# Reading an antibody interface with a DUF7054 protein

The target is a DUF7054 domain-containing protein from the NPAAA clade.

Target sequence: MGGTVSTPQTDKFPLDTTESNDSLLRPSKLLLNVSIENTLGAIQVLMLPEDTVGQLVKVALMTYDKEKRRPLLKDTDPNRYQLHYSPFTLESLKVSEKLKNLGSRNFFLCSKPSSI

Starting antibody Fv, with heavy (HC) and light (LC) chains each numbered sequentially: VH: EVQLVESGGGLVQPGGSLRLSCAASGFTYSASLTNWVRQAPGKGLEWVGEIISSPYPDTTHYAESVKGRFTISRDDSKNSLYLQMNSLKTEDTAVYYCARIGFGTTPSGGVIYSFAPWGQGTTVTVSS VL: DIVMTQTPLSLSVTPGQPASISCKSSQSFDDSFGKAFLNWVLQKPGQSPQRLIYEISNRASGVPDRFSGSGSGTDFTLKISRVEAEDVGVYYCMQMITGTTFGQGTKLEIK

Predicted structure:
């Protein structure tokens, strides 16, 4: 289930790889919160700015399992999930997008729609 | 709670090598940030490097003063972190600490930002 | 890169009186990330460092409520409402946003 993930325009969000903006710190690590559909409490994960949305999905699911969270997820395959900015955002984030480009610390993880 | 014990310090000549260990015991989180920090005699705290641990390959960063000479690694089977120090200089003389922050949530969904207590440190002396 | 500057570097306080330690960063912290990685550490005489404050204002477990942290942007403060004999030591602020940088330390002594 790939290829339909919307892509944030990189020119709209963070500055690119150039270091033209010296007024802001460039984090070497990000502390992010991921809420998983039909579960309680957010997963808190430590990620790198150059990590991708796909890597974040994988880490969130692994963390949920490692922390022995309940209820158990019906499926732990990262390919079965998609990431959003919130439960109220229609479009999922592009799997290949880098976390530094997203401009958020809070995300919502849900199952991809089943094939019809 | 995580407990940390540093070991492996000693006396070494300039140009020599040592490997320090940071053994973790007790409750651990799936994601953590561990730093090596040193303190030269009569001086303040100085960062040496960090390892960012998660369910996939670790990432390390180093202070400029040690880059290329020191390497941080992890051995999950022993619940330990290591600082391999090569090409040691007299200015590397210090007490070395490992300092760790774990990240997680409670069963009720609360956020945990867990600082492990610092260990006693291990002393490295580099002298002729 | 980033410099953390503490003032004062030394502080002598009568027991029961308040104390205040300033920490200033050479660059502003981004409010979406910086709060999570600004901390204070205490090193008592002859001991290893111990946790004191994390995320600017949260006390670590076991830290008395007479300790408080505050600040934003480039300016951060540690306050002790009533200094006690056990509070002697060197206080360090630290950032962990990009690498880790400690301030120079502030030595607290009892008059």
């Amino acid at each position: 289930m790939g290829g339909t993930v919307s892509t944030p325009q990189t020119d709209k969000f963070p500055l690119d790889t150039t270091e033209s903006n010296d007024s802001l710190l460039r984090p070497s690590k990000l502390l992010l919160n991921v809420s998983i559909e039909n579960t309680l409490g957010a997963i808190q994960v430590l990620m790198l700015p150059e990590d991708t949305v796909g890597q974040l999905v994988k880490v969130a699911l692994m963390t949920y399992d490692k922390e022995k969270r309940r209820p158990l997820l019906k499926d732990t395959d990262p390919n079965r999930y998609q990431l959003h900015y919130s439960p109220f955002t229609l479009e999922s984030l592009k799997v290949s997008e880098k976390l530094k480009n997203l401009g958020s610390r809070n995300f919502f993880l849900c199952s991809k729609p089943s094939s019809i | 709670e995580v407990q940390l014990v540093e070991s492996g310090g000693g006396l070494v000549q300039p140009g020599g090598s040592l490997r320090l260990s940071c053994a973790a015991s007790g409750f651990t989180y799936s994601a953590s940030l561990t730093n090596w920090v040193r303190q030269a005699p009569g001086k303040g705290l100085e960062w040496v490097g960090e390892i960012i641990s998660s369910p996939y390959p670790d990432t390390t960063h180093y202070a400029e003063s040690v880059k290329g000479r020191f390497t941080i690694s992890r051995d999950d089977s022993k619940n330990s972190l290591y600082l391999q120090m090569n090409s040691l200089k007299t200015e590397d003389t210090a007490v070395y600490y490992c300092a760790r922050i774990g990240f997680g949530t409670t069963p009720s969904g609360g956020v945990i930002y867990s600082f492990a207590p610092w260990g006693q440190g291990t002393t490295v002396t580099v002298s002729s | 890169d980033i410099v953390m500057t503490q003032t004062p570097l030394s502080l002598s306080v009568t027991p029961g009186q308040p104390a205040s330690i300033s920490c200033k960063s050479s660059q502003s912290f981004d409010d979406s990330f910086g709060k999570a990685f600004l901390n204070w550490v205490l090193q008592k005489p002859g001991q290893s460092p111990q946790r004191l404050i994390y995320e600017i204002s949260n006390r670590a477990s076991g830290v008395p409520d007479r300790f408080s942290g505050s600040g934003s942007g480039t300016d951060f403060t540690l306050k002790i409402s009533r200094v006690e004999a056990e509070d002697v030591g060197v206080y360090y602020c630290m950032q962990m946003i990009t690498g880790t940088t400690f301030g120079q330390g502030t030595k607290l002594e009892i008059k």

All structures and binding outcomes here are computed predictions, with no affinity measurements behind them.

## CDR-H2 and CDR-H3

What does HC P57->R do in CDR-H2?

Prediction: The variant comes out ahead of the start. Proline has no lasting contact, whereas arginine forms a salt bridge with target D51. Its reach and positive charge probably explain the gain. This becomes the working design, the best so far and the basis for further edits.

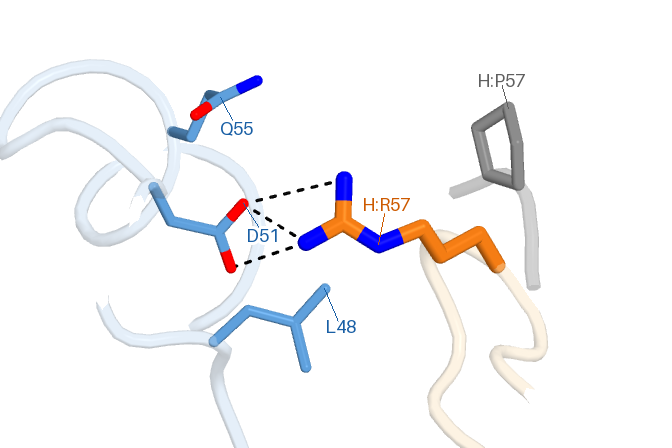
HC P57->R near target L48, D51 and Q55, with the old side chain gray, the new one orange and target residues blue. The close-ups each come from a single predicted structure, whose polar contacts are dashed; the discussion ignores those that don't recur across predictions.

How does HC G109->N fare in CDR-H3?

Prediction: It finishes level with the working design and is not kept. Glycine grazes target G41 and A42, while asparagine finds no stable partner. LC S32 gains contact with target D11, without evident benefit.

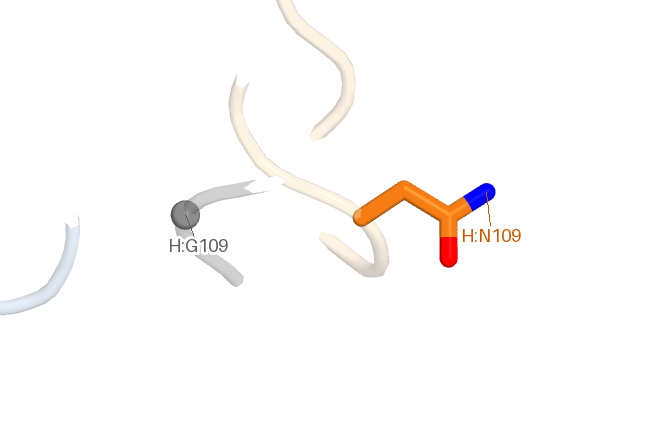
HC G109->N, with the old binder overlaid on the new pose and no target residue near enough to draw.

What follows from pairing HC R57->P with HC T105->V?

Prediction: The pair falls far behind and is dropped. No reliable pose emerges. Previously, HC R57 pairs with target D51, while HC T105 touches target Q44 and hydrogen-bonds to target R69 and the A42 backbone. Proline lacks the charge and valine the hydroxyl, so both edits may contribute.

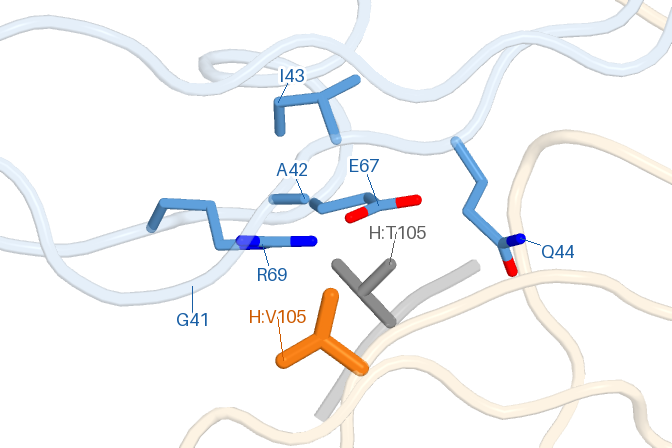
HC T105->V beside target G41 to Q44, E67 and R69.

Where does HC R57->I rank?

Prediction: It comes out behind, so arginine stays. The pose is uncertain, but isoleucine cannot form the salt bridge to target D51, a likely reason.

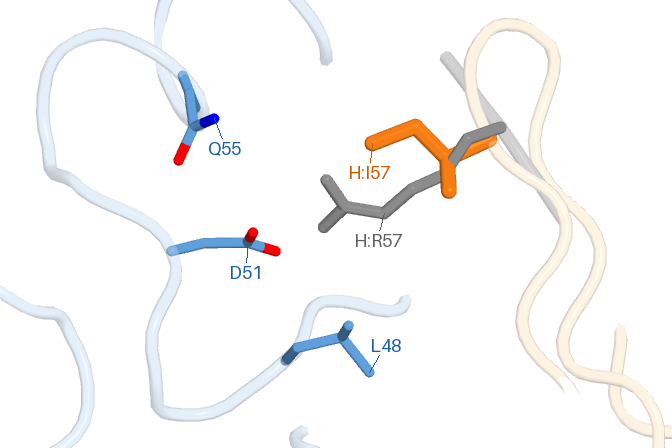
HC R57->I overlaid on the earlier pose, near target L48, D51 and Q55.

What about HC Y113->F in CDR-H3?

Prediction: This variant trails the working design and is set aside. Tyrosine has no consistent target contact, yet removing its hydroxyl leaves the binding mode unresolved. The contacts do not explain this.

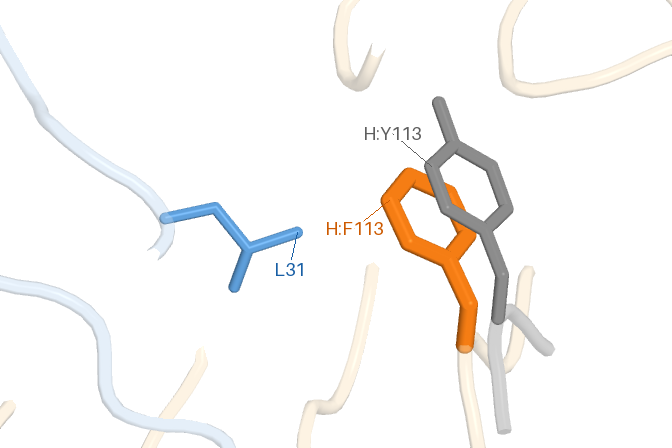
HC Y113->F beside target L31.

## CDR-L3 and the heavy-chain loops

How do HC R57->P and LC I97->Y perform together?

Prediction: They land far behind and are discarded. The model cannot place this variant reliably. In the working design, HC R57 pairs with target D51, and LC I97 nestles against target L25 and P27 while its backbone hydrogen-bonds to target S28. Tyrosine might crowd that loop, compounding the lost charge, but it is not tested alone.

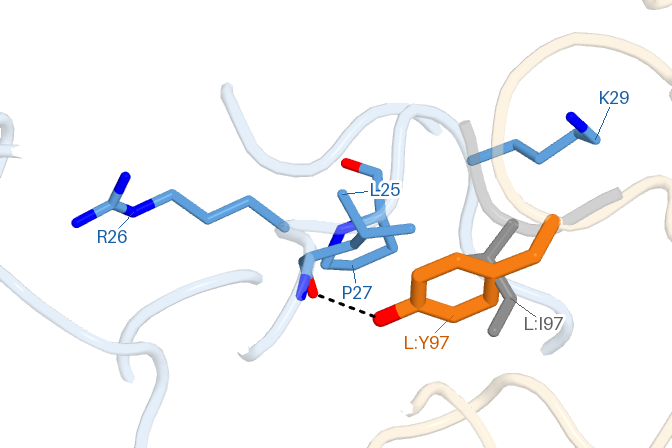
LC I97->Y among target L25, R26, P27 and K29.

What is the effect of HC T105->Q?

Prediction: The ranking holds about even, and threonine stays. Glutamine gives up threonine's contacts with target A42 and Q44, but lies against target R69 and still hydrogen-bonds to it. HC Y113 also meets target L31. Keeping a polar group, which valine lacks, may be what matters.

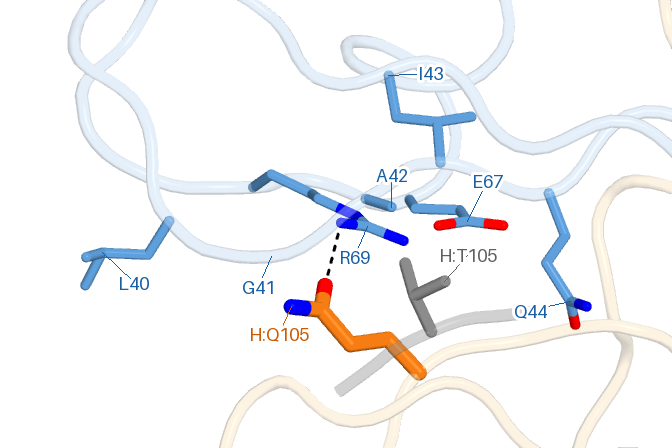
HC T105->Q near target L40 to Q44, E67 and R69.

What happens with HC P55->K plus HC G104->R?

Prediction: The variant comes out far behind and is not retained. Its pose is unresolved. Beforehand, proline rests on target helix residues M62 and K66, and glycine skims target Q44 and E67. Long, positive side chains could crowd these sites or repel target K66 and R69, though neither edit can be singled out.

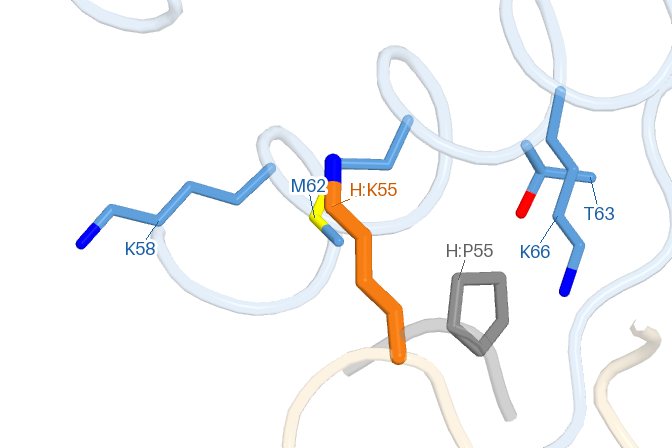
HC P55->K overlaid on the earlier pose, near target K58, M62, T63 and K66.

How does HC R57->V compare?

Prediction: Valine ends up behind, and arginine remains. No dependable pose replaces the one with the salt bridge to target D51. As with proline and isoleucine, a nonpolar side chain seems a poor substitute opposite this acidic residue.

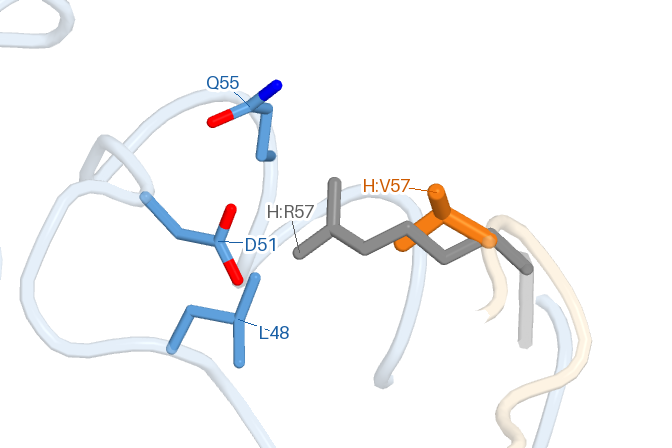
HC R57->V near target L48, D51 and Q55.

What comes of HC F103->S with LC T98->S?

Prediction: The result is roughly a tie, and neither edit is kept. HC 103 trades hydrophobic contact with target L31 and L46 for a hydrogen bond to target E67, while LC 98 still touches target L25. The pose shifts: HC T105 loses its bond to target R69 but meets target E67, HC V111 reaches target R69, and HC Y113 bonds to the target A42 backbone. These gains may offset the losses.

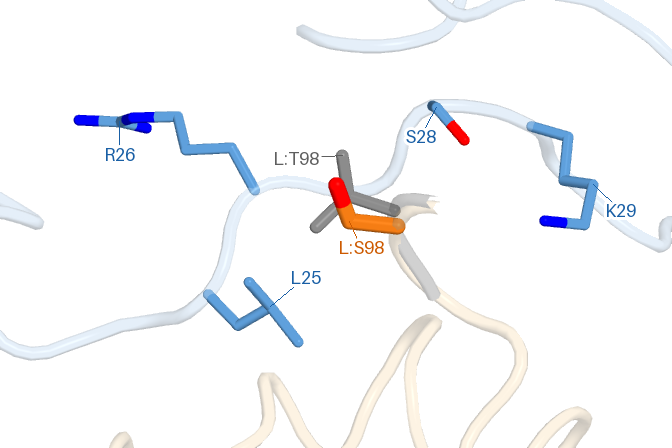
LC T98->S beside target L25, R26, S28 and K29.

Where does HC S108->G in CDR-H3 place?

Prediction: It runs level and is left out. Neither residue engages the target consistently, which may be why the swap matters little.

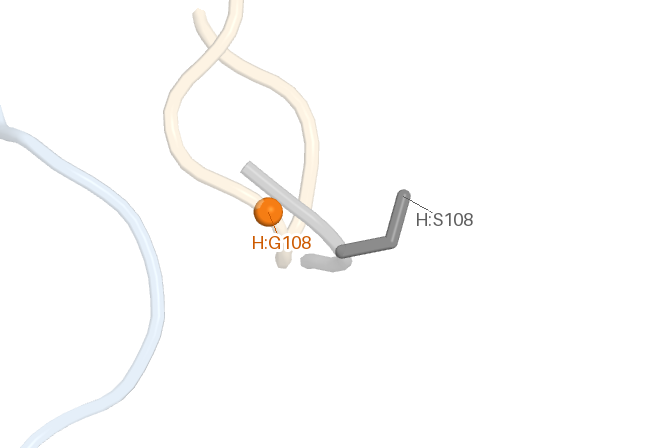
HC S108->G, with the old binder overlaid on the new pose and no target residue within drawing range.

What do HC L33->W and HC R57->G do in combination?

Prediction: They put the variant far behind and are rejected. No trustworthy pose results. Leucine in CDR-H1 normally lies against target K29, where tryptophan may be too bulky, and glycine cannot replace arginine's salt bridge to target D51. Each edit's share is unknown.

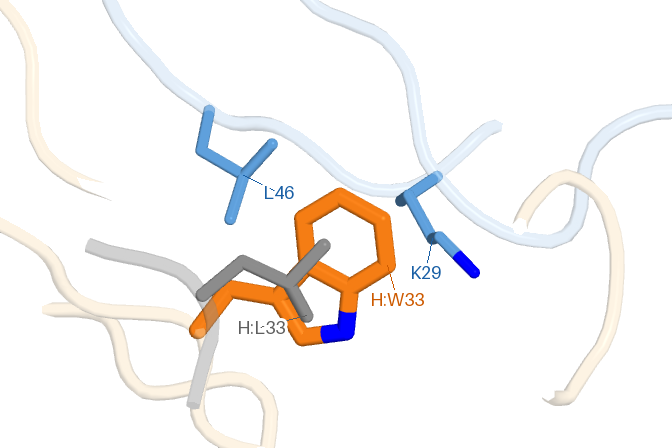
HC L33->W near target K29 and L46.

## The target's L46 strand and surrounding loops

How does HC S54->N in CDR-H2 turn out?

Prediction: It comes out far ahead and joins the working design. Serine only brushes target L46, whereas asparagine hydrogen-bonds to that residue's backbone and contacts target V59. The longer amide probably reaches a strand backbone group that serine cannot. LC F33 also gains contact with target R105.

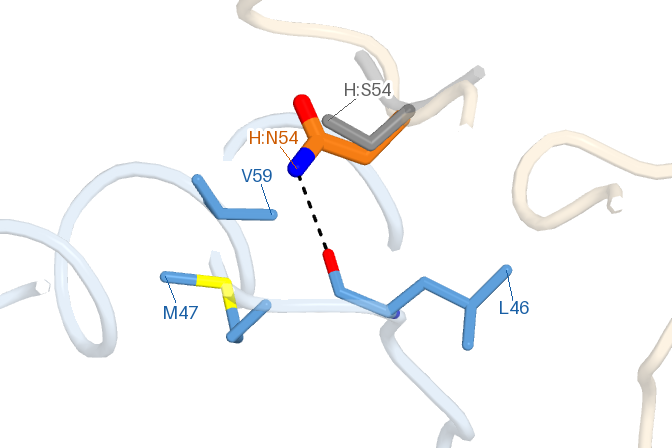
HC S54->N near target L46, M47 and V59, with the old binder overlaid on the new pose.

What does LC G34->D do in CDR-L1?

Prediction: The standing is essentially unchanged, so glycine stays. It has no regular contact, and aspartate merely grazes target L25. Elsewhere, the HC G104 backbone bond to target Q44 and the LC F33 contact with target L30 disappear, at no clear cost.

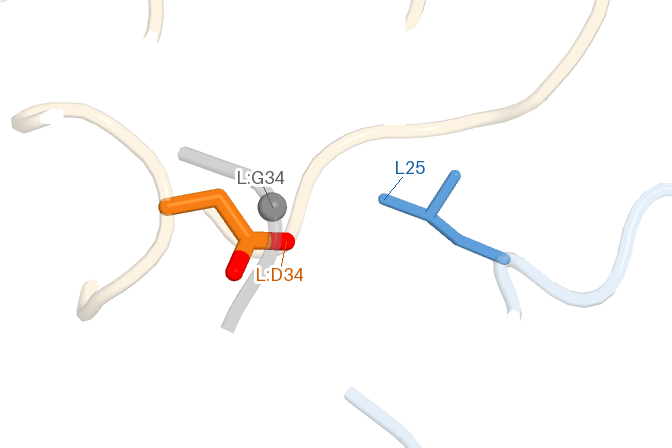
LC G34->D beside target L25.

How do HC A31->N and HC V111->P fare together?

Prediction: The pair moves ahead, and both edits are carried forward. Alanine in CDR-H1 simply touches target L46. Asparagine contacts target V45 and hydrogen-bonds to the target L46 backbone and T63, linking strand and helix. HC 111 skims target Q44 either way, and HC S30 loses a bond to target E67. The contacts point toward asparagine, but no variant isolates it.

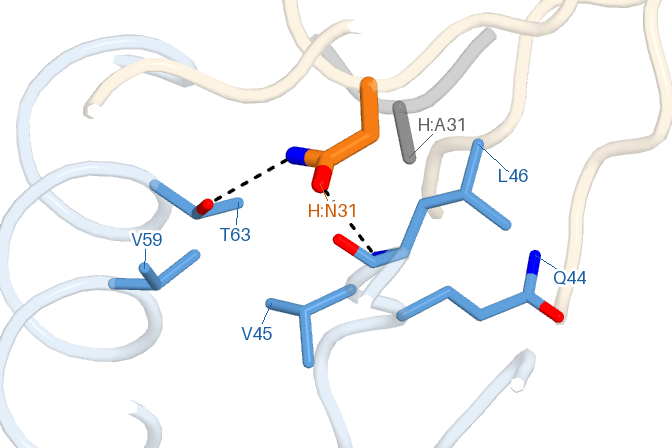
HC A31->N among target Q44, V45, L46, V59 and T63.

What results from LC S32->Q in CDR-L1?

Prediction: It draws about even and is not adopted. Serine lightly touches target R105. Glutamine bonds to the target G103 backbone and, through its own backbone, to target R105. Meanwhile HC T105 loses contact with target I43 and its bonds to target E67 and R69, possibly cancelling the gain.

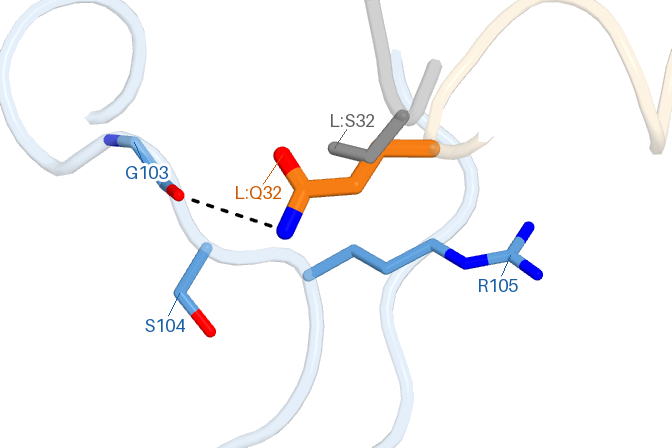
LC S32->Q beside target G103, S104 and R105.

Where does HC P111->Y stand?

Prediction: Neither ahead nor behind, it leaves the working design as it is. Proline just reaches target Q44, while tyrosine spreads across target N33, A42 and Q44. The broader contact brings no predicted advantage.

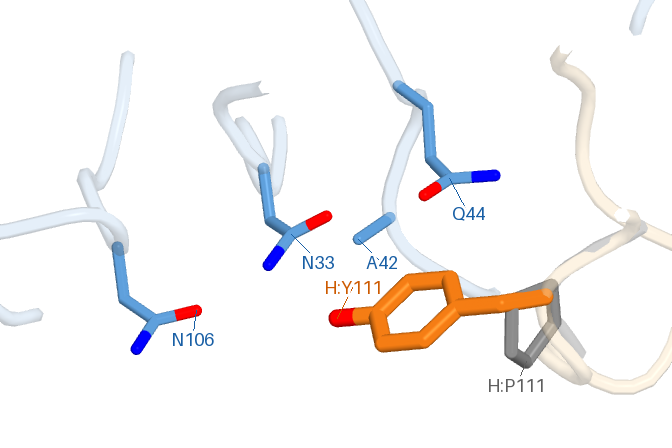
HC P111->Y near target N33, A42, Q44 and N106.

## The whole interface

The best design carries HC A31->N, S54->N, P57->R and V111->P. It comes out far ahead of the start in the prediction, with a confidently modelled interface.

Final sequence: VH: EVQLVESGGGLVQPGGSLRLSCAASGFTYSNSLTNWVRQAPGKGLEWVGEIISNPYRDTTHYAESVKGRFTISRDDSKNSLYLQMNSLKTEDTAVYYCARIGFGTTPSGGPIYSFAPWGQGTTVTVSS VL: DIVMTQTPLSLSVTPGQPASISCKSSQSFDDSFGKAFLNWVLQKPGQSPQRLIYEISNRASGVPDRFSGSGSGTDFTLKISRVEAEDVGVYYCMQMITGTTFGQGTKLEIK

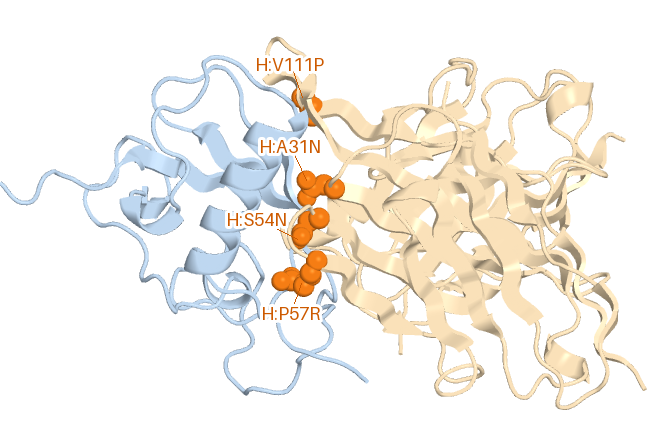
The final complex, with the target pale blue, the binder pale orange and side chains that differ from the start as orange spheres.

The predictions most clearly favor asparagine at HC 54, bonding to the target L46 backbone, and arginine at HC 57, pairing with target D51. HC N31 reaches the same backbone and is favored in company with HC P111. At HC 105, a hydrogen-bonding side chain, threonine or glutamine, suits target R69.

Around these, the modelled interface sets HC L33, I52 and acidic E50 against target K29, and compact HC P55 against the target helix. Hydrophobic LC I2, F29 and I97 gather around target L25. HC F103 covers target L31 and L46, though a variant without it holds level.

The predictions disfavor nonpolar residues at HC 57 and phenylalanine at HC 113. Paired edits also suggest avoiding large aromatics at HC 33 and LC 97, long positive side chains at HC 55 and 104, and valine at HC 105. Extra contact alone, as at HC 111 or LC 32, is not enough to improve predicted binding.